Notes on a Minibinder for a Thioesterase Domain-Containing Protein

The target is a thioesterase domain-containing protein from Pseudomonadota, and the sequence shown may be one domain of it: MLRRLNSDTVMEVLGIEFLEASGTRVVATMPVDRRHVQIMGLLHGGVSVLLAETVASTLAYLGVDRDRQTVVGLEINANHLRPVRPGARLTAEATPIHRGKTTVVAQIVISDERGRTVSVSRCTNAVRARGATDG
The starting binder is a minibinder of 76 residues: GHYDPDGRAILTTIVEVPKAETDMTEEELKAKGWREMEEFARKYNLKLDVANAEVEYADEGTFLRATARARYKAAR

Predicted starting complex, target first:
């Protein structure tokens, strides 16, 4: 119970919804409203990175042998290419660039409703052995 | 297509297995595809509309695919 509190809360709090999930592609959406903005009233870049990492970590998780393995985030970067105002709804798409024995690298593109690129990210997750209590 | 008429999101999950690596029947692959949907929903605390869910099977030549679709909302 305690282990779920913050991860479930953040996605629910920010309105993140998954639309597609597989080992080769994860798609999620997020509205942009007062919960998501920085002090000047535009989408906070850190919130867009949270969305990017959410879909990337899900992609990594779905591509491993979940009976024996888990994933943990190592690194994410982002280029913020277009400001976003409240009222928009964003779509994040994660696809794999690399799947190694110990690392998964995803590319994430966040776009607006018109298909314009809001940000581009790469995210690295480490693949770790899963403990017996998870299995 | 990613939302139903009452505004709930529709989740699609996809399982692909190389044909050279399996002798699964259509029924077995569809069951595997549905288990992937259930596992995802449990991990992300989603409440699925199981009664209206679908699982599709496709033979894509070099691989087999199961595609599951279900409406959902966050569980409270």
């Amino acid at each position: 119970m305690l282990r779920r509190l913050n991860s479930d809360t953040v996605m629910e709090v920010l309105g993140i919804e998954f639309l597609e999930a597989s080992g080769t592609r994860v798609v999620a959406t997020m509205p942009v409203d007062r919960r998501h903005v920085q002090i000047m009233g535009l989408l906070h870049g850190g919130v867009s990175v949270l969305l990017a990492e959410t879909v990337a970590s899900t992609l990594a998780y779905l591509g491993v042998d979940r009976d024996r393995q888990t994933v943990v985030g190592l690194e994410i970067n982002a280029n913020h290419l277009r400001p976003v105002r409240p009222g928009a709804r964003l779509t994040a798409e994660a696809t794999p660039i690399h799947r190694g024995k110990t690392t998964v690298v995803a590319q994430i593109v966040i776009s607006d409703e018109r298909g314009r690129t809001v940000s581009v990210s790469r995210c690295t997750n480490a693949v770790r052995a899963r403990g017996a209590t998870d299995g | 297509g990613h939302y139903d008429p009452d505004g709930r999101a529709i989740l699609t999950t996809i399982v692909e297995v190389p044909k050279a690596e399996t002798d699964m029947t259509e029924e077995e692959l569809k069951a595997k595809g549905w288990r992937e949907m259930e596992e995802f929903a449990r991990k992300y605390n989603l409440k699925l509309d199981v009664a209206n869910a679908e699982v599709e099977y496709a033979d894509e030549g070099t691989f087999l695919r199961a595609t599951a679709r279900a409406r959902y909302k966050a569980a409270r």

Each chain is numbered from 1, so the same number can occur in both. All structures here are computed models, and whether a swap helps, hurts or leaves binding alone is likewise a computed judgement, not a measurement.

The site on the target is centred on a strand running from Glu17 to Ser22, with Phe18, Leu19 and Ala21 prominent. Beside it lie helix residues Met11, Glu12, Thr58, Tyr61 and Leu62, and the loop residue Arg66 adds positive charge. The surface is therefore mostly greasy, with polar edges.

In the starting model, the binder lays its first strand along this target strand. Binder Thr12 and Ile14 pair with it through backbone hydrogen bonds, and binder Leu11 covers target Phe18, Leu19 and Glu20. From the binder's helix, Phe40 and Tyr44 reach the greasy patch, Lys43 lies against target Tyr61, and Glu36 and Glu39 form salt bridges with target Arg66. Loop residues His2, Tyr3, Ala9, Tyr72 and Ala74 fill in the rim.

The first variant is Ile10Val, in the binder's first strand. It is predicted to bind more weakly, so the parent stays as it was. Ile10 only grazes target Leu19, and Val10 makes similarly slight contact with Phe18 and Leu19. The contacts do not explain the loss.

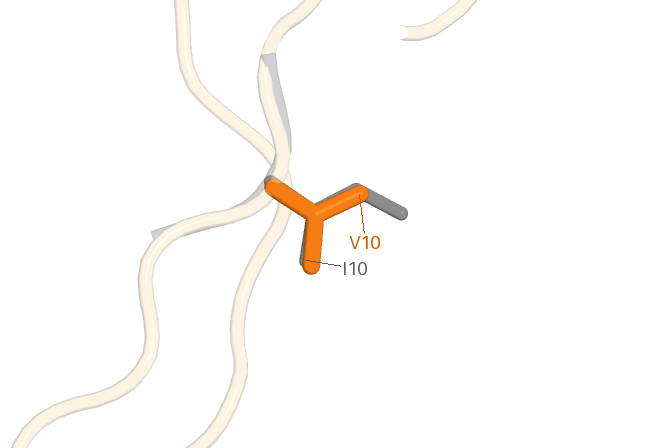
Close-up of Ile10Val, with the old side chain in gray and the new one in orange; no target residue, which would be blue, is close enough to be drawn. Here and below, any dashes link polar atoms that lie close in one sampled model; the text follows the consensus of the predictions, so the two can differ.

The next variant is Leu11Met + Lys43Leu, one swap in the strand and one in the helix. Predicted affinity decreases sharply, and the parent is kept. In the parent, Leu11 covers target Phe18, Leu19 and Glu20, while Lys43 rests on Tyr61. The variant's model is too uncertain for its new contacts to be read. Both swaps keep or add greasy character, so the failure is not obvious, and the pair cannot be split here.

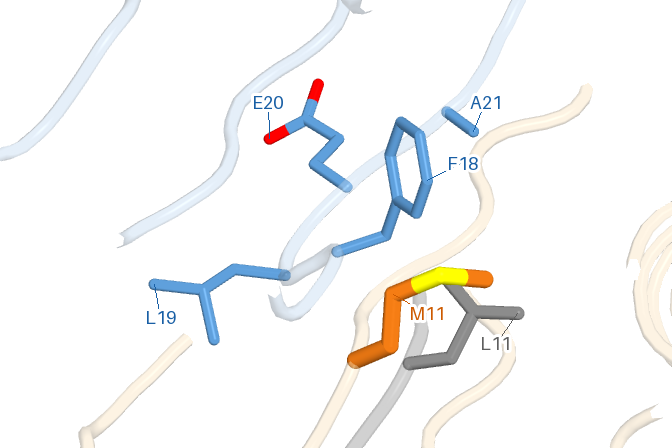
Close-up of Leu11Met beside target residues Phe18, Leu19, Glu20 and Ala21.

Glu39Asp shortens an acidic side chain on the binder's helix. This variant is expected to be a stronger binder, and it becomes the new parent. Glu39 had a hydrogen bond to target Tyr61 and a salt bridge with Arg66; Asp39 holds no steady contact with the target. The gain therefore comes despite lost contacts, and the model does not show why.

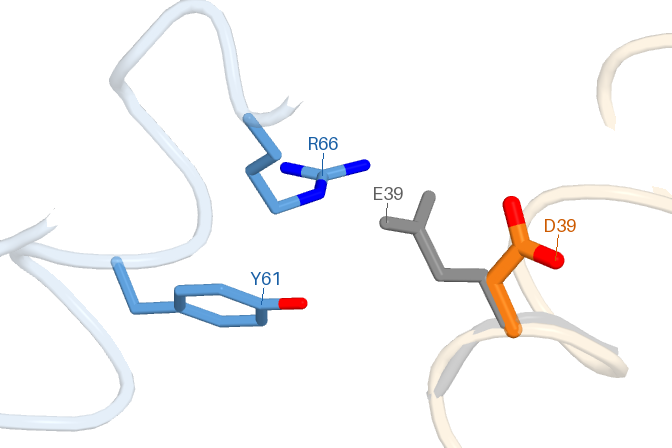
Close-up of Glu39Asp beside target residues Tyr61 and Arg66.

Ile10Val is now tried again, this time on the parent carrying Asp39. It underperforms in silico by a wide margin and is dropped. Ile10 still only skims Leu19, and this time the variant gives no reliable placement against the target. With so little direct contact at stake, the effect may be indirect, though that is an inference.

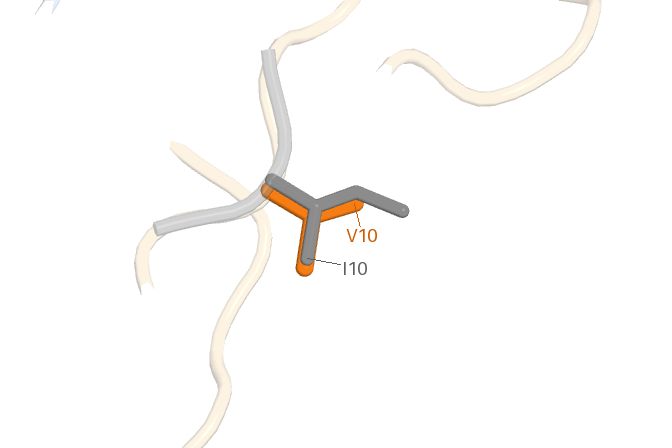
Close-up of Ile10Val in the Asp39 background; no target residue is close enough to be drawn.

Tyr72Leu changes a loop residue near the end of the binder. The modelled interaction gets much weaker, and the parent stays. The Tyr72 side chain hydrogen-bonds to the backbone of target Phe18, and its ring rests on the same residue. Leucine is greasy but has neither a ring nor a hydroxyl, which probably matters; the variant's own contacts cannot be trusted.

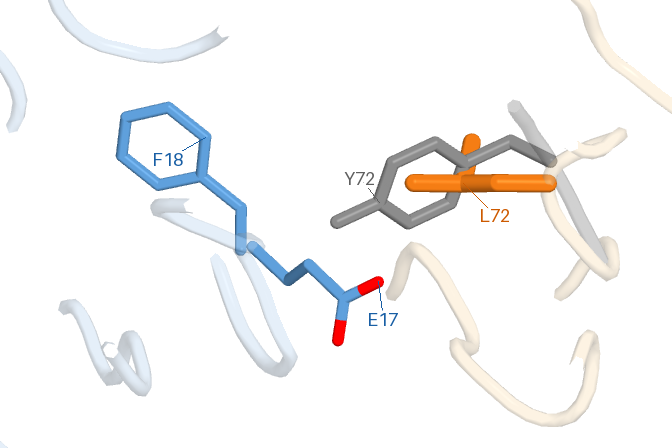
Close-up of Tyr72Leu, with the variant laid onto the earlier design's pose, beside target residues Glu17 and Phe18.

Tyr72Glu places an acid at the same position. It too is predicted to bind far more weakly, and the parent is unchanged. The same hydrogen bond and ring contact with Phe18 are at risk, and no dependable pose replaces them. Glutamate can form hydrogen bonds but has no aromatic ring, so polarity alone does not seem to be enough.

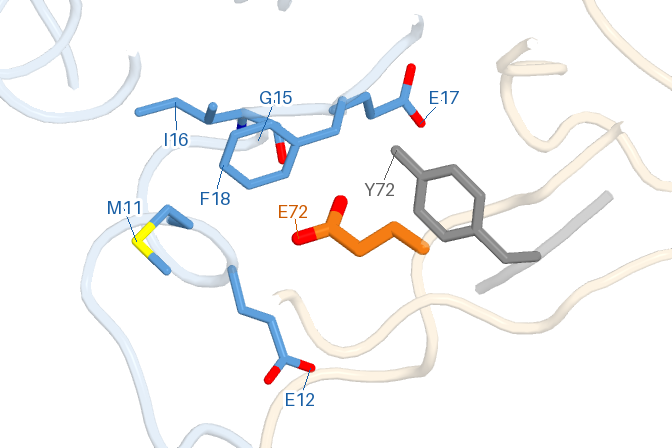
Close-up of Tyr72Glu, with the variant laid onto the earlier design's pose, beside target residues Met11, Glu12, Gly15, Ile16, Glu17 and Phe18.

Tyr44Phe removes a single hydroxyl from the binder's helix. Predicted affinity decreases, and the parent is retained. Tyr44 packs against target Met11, Phe18 and Thr58 and also hydrogen-bonds to Thr58. Phe44 keeps all the packing but cannot make that bond, which is the likeliest reason for the loss.

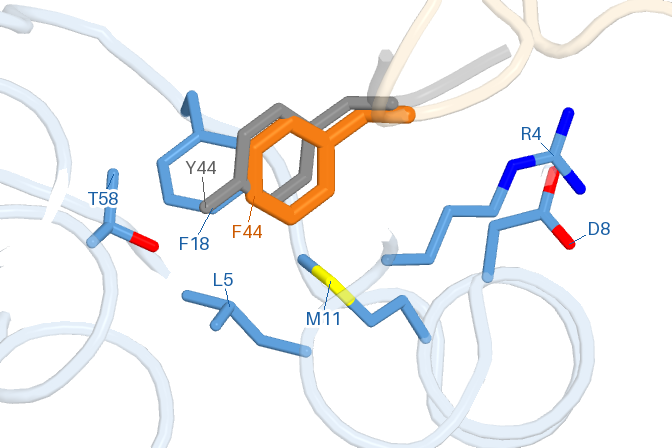
Close-up of Tyr44Phe beside target residues Arg4, Leu5, Asp8, Met11, Phe18 and Thr58.

Ala9Leu + Lys43Phe enlarges a loop residue and puts an aromatic ring on the helix. This variant is expected to be a much weaker binder and is not carried forward. Ala9 sits against target Glu17 and Lys43 against Tyr61, but where the new side chains would settle is unclear. Added bulk may be the trouble, though the pair does not reveal which swap is at fault.

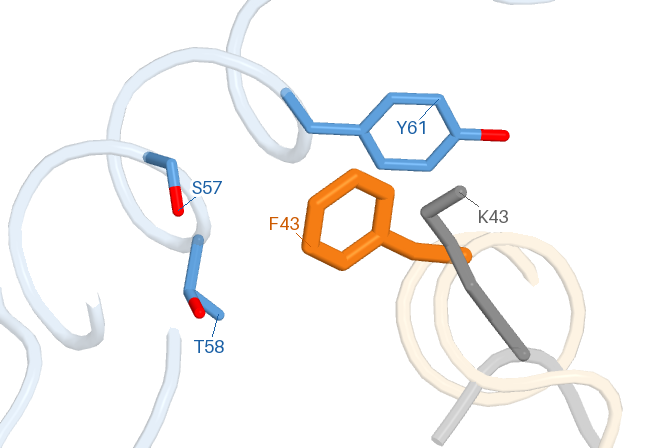
Close-up of Lys43Phe beside target residues Ser57, Thr58 and Tyr61.

Leu11Ala + Lys43Leu trims the strand residue and makes the helix residue greasy. It falls far behind the parent in predicted binding, so the parent stands. Leu11 covers Phe18, Leu19 and Glu20 on the target, and alanine is probably too small to do the same. Lys43Leu came along too, so the blame remains shared.

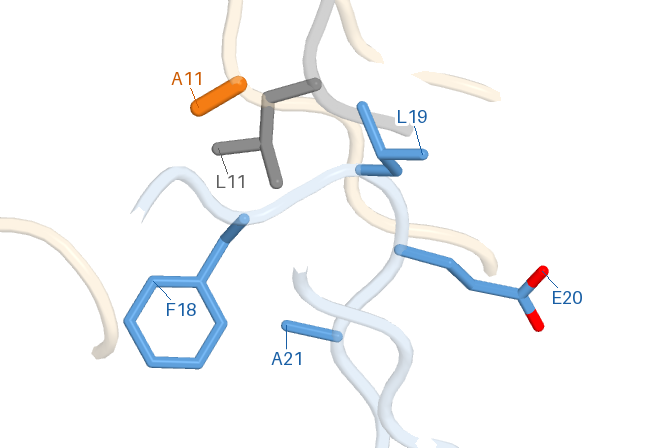
Close-up of Leu11Ala beside target residues Phe18, Leu19, Glu20 and Ala21.

Leu11Trp tests the opposite extreme of size, on its own. The modelled interaction again gets much weaker, and the parent holds. The leucine's contacts with Phe18, Leu19 and Glu20 give way to a model with no settled interface. Tryptophan is much larger than leucine, and the space against the target strand may not admit it.

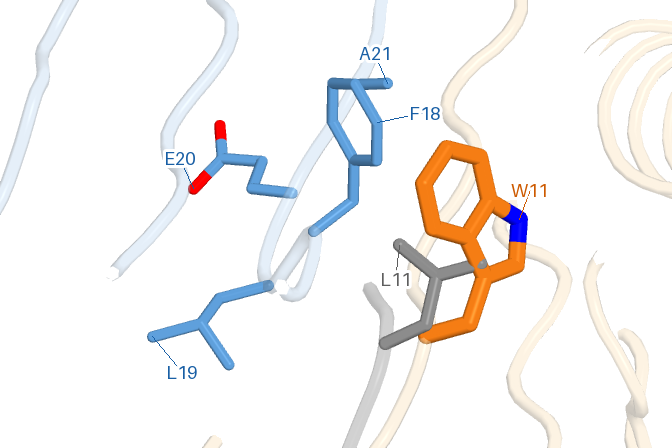
Close-up of Leu11Trp beside target residues Phe18, Leu19, Glu20 and Ala21.

His2Phe swaps one ring for another, less polar one near the start of the binder. It is predicted to bind much more weakly, and the parent is kept. His2 lies against target Leu19, a greasy neighbour that phenylalanine might be expected to suit. The variant yields no trustworthy pose, and the contacts offer no explanation.

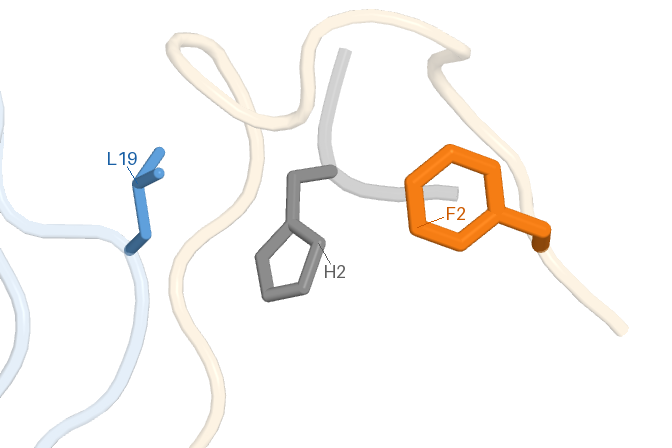
Close-up of His2Phe, with the variant laid onto the earlier design's pose, beside target residue Leu19.

Thr13Trp puts a very large aromatic side chain in the first strand. Predicted affinity drops steeply, and the swap is rejected. Thr13 makes only slight contact with target Ala21, so little is given up directly. The bulk of tryptophan may be more than this spot can take, but its modelled position is too unsure to confirm that.

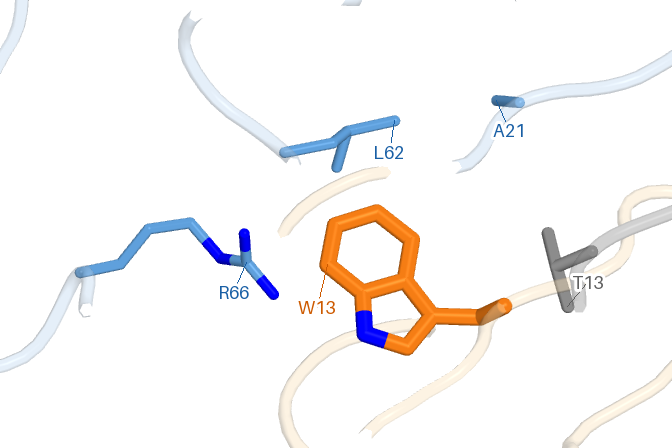
Close-up of Thr13Trp beside target residues Ala21, Leu62 and Arg66.

Tyr3Met + Phe40Tyr alters a loop residue and a central helix residue together. The variant greatly underperforms in silico, leaving the parent in place. Tyr3 rests on target Leu19 and hydrogen-bonds to Thr29; Phe40 packs among Phe18, Ala21, Thr58 and Leu62. Methionine cannot replace the tyrosine's hydroxyl, and Phe40Tyr adds a polar group in a largely greasy pocket. Either could hurt, and the pair cannot say which does.

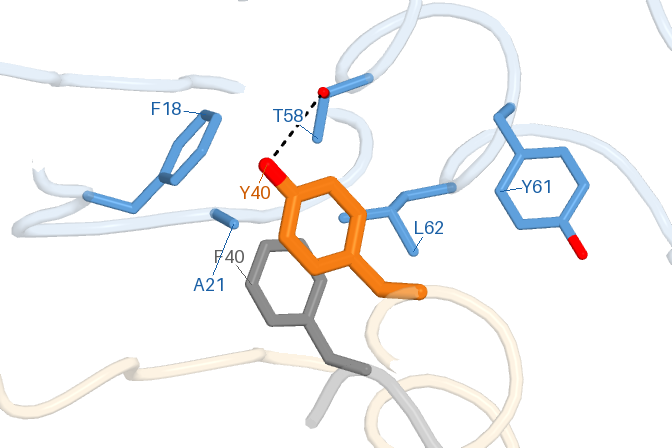
Close-up of Phe40Tyr beside target residues Phe18, Ala21, Thr58, Tyr61 and Leu62.

Ile10Gln replaces a greasy strand residue with a polar one. It is expected to be a far weaker binder, so the parent remains. Gln10 itself still only brushes the target, at Phe18 and Leu19. The visible change is elsewhere: Tyr3 loses both its packing on Leu19 and its hydrogen bond to Thr29. This fits an indirect role for position 10.

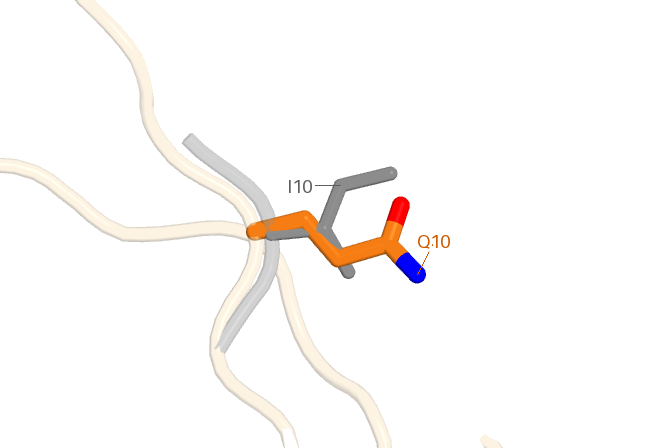
Close-up of Ile10Gln; no target residue is close enough to be drawn.

Thr13Phe + Lys43Leu makes both a strand position and a helix position greasy. This variant is predicted to bind far more tightly, and it becomes the new parent. Thr13 had only grazed target Ala21, whereas Phe13 packs on Ala21 and Leu62. Leu43 keeps the contact with Tyr61 that Lys43 had. Binder Ile14 gains packing on Glu20, while Leu11 loses its contact with Leu19. The new greasy contact from Phe13 is a plausible source of the gain, but the two swaps were not separated.

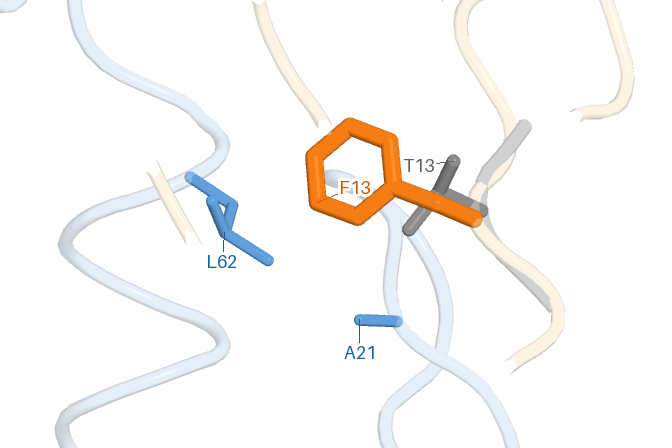
Close-up of Thr13Phe beside target residues Ala21 and Leu62.

Leu11Met returns, now alone and on the parent with Phe13 and Leu43. It outperforms that parent in silico and replaces it. Leu11 was touching Phe18 and Glu20; Met11 of the binder reaches Phe18, Leu19, Glu20 and Ala21. Binder Leu46 also gains packing on Phe18, although Ala9 loses Glu17 and Tyr72 loses its packing on Phe18. Methionine's long, flexible, greasy side chain probably suits this stretch of strand.

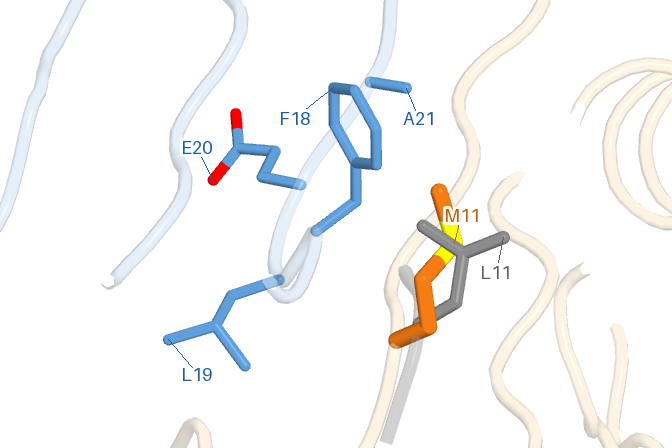
Close-up of Leu11Met in the Phe13 and Leu43 background, beside target residues Phe18, Leu19, Glu20 and Ala21.

Tyr72Lys gives the loop residue a positive charge. Predicted affinity falls heavily, and the parent is retained. In this parent, Tyr72 packs on target Glu17 and its side chain hydrogen-bonds to the backbone of Phe18. Lysine might have been drawn to the acidic Glu17, but no credible pose emerges. As with leucine and glutamate, the aromatic ring is gone.

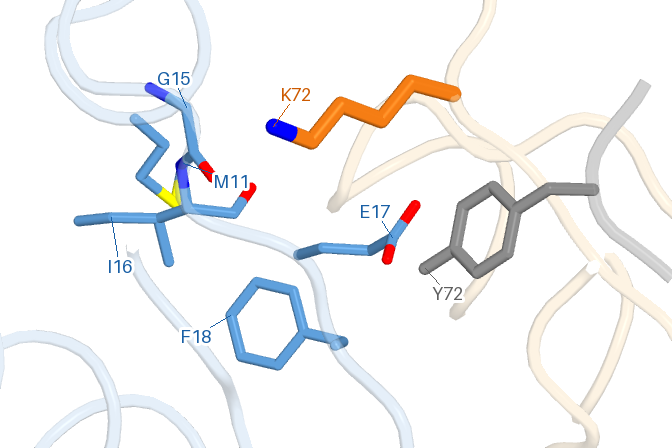
Close-up of Tyr72Lys, with the variant laid onto the earlier design's pose, beside target residues Met11, Gly15, Ile16, Glu17 and Phe18.

The best design overall is thus the parent carrying Leu11Met, Thr13Phe, Glu39Asp and Lys43Leu. It is predicted to bind far more tightly than the starting design, through a confidently modelled interface: GHYDPDGRAIMTFIVEVPKAETDMTEEELKAKGWREMEDFARLYNLKLDVANAEVEYADEGTFLRATARARYKAAR

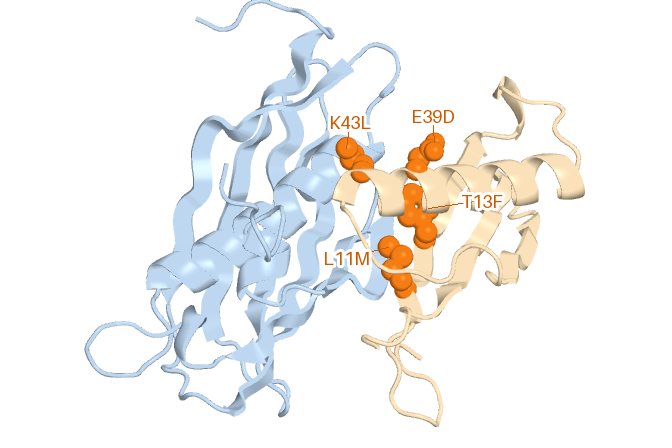
The whole final complex, with the target in pale blue, the binder in pale orange, and the side chains that differ from the start as orange spheres.

What does this target want from a binder? The predictions favor a strand laid along target residues Leu19 to Ala21, paired through the backbone at binder Thr12 and Ile14, with greasy side chains around it. Position 11 wants a medium-sized, flexible one: methionine does best in the final background, tryptophan fails, and alanine fails alongside a second swap. Methionine also failed in the starting background when paired with Lys43Leu, so context matters. Position 13 favors phenylalanine, in company with Leu43, but not tryptophan. Position 10 is best left as isoleucine, even though it hardly meets the target.

On the helix, Tyr44 should keep both its ring and its hydroxyl. Phe40 fills the greasy pocket, and its one replacement failed only as part of a pair. Leucine at 43 works beside Phe13 but sat in two failed pairs, so it is no safe swap by itself. Glu36 supplies the acid for target Arg66, and a second acid reaching that far appears unnecessary, since Asp39 does better than Glu39.

In the loops, Tyr72 should stay: greasy, acidic and basic replacements all fare much worse. His2 is also best kept, and Tyr3 is a contact worth protecting. Above all, the predictions advise against oversized side chains in the strand, and against assuming that a swap which fails in one background must fail in another.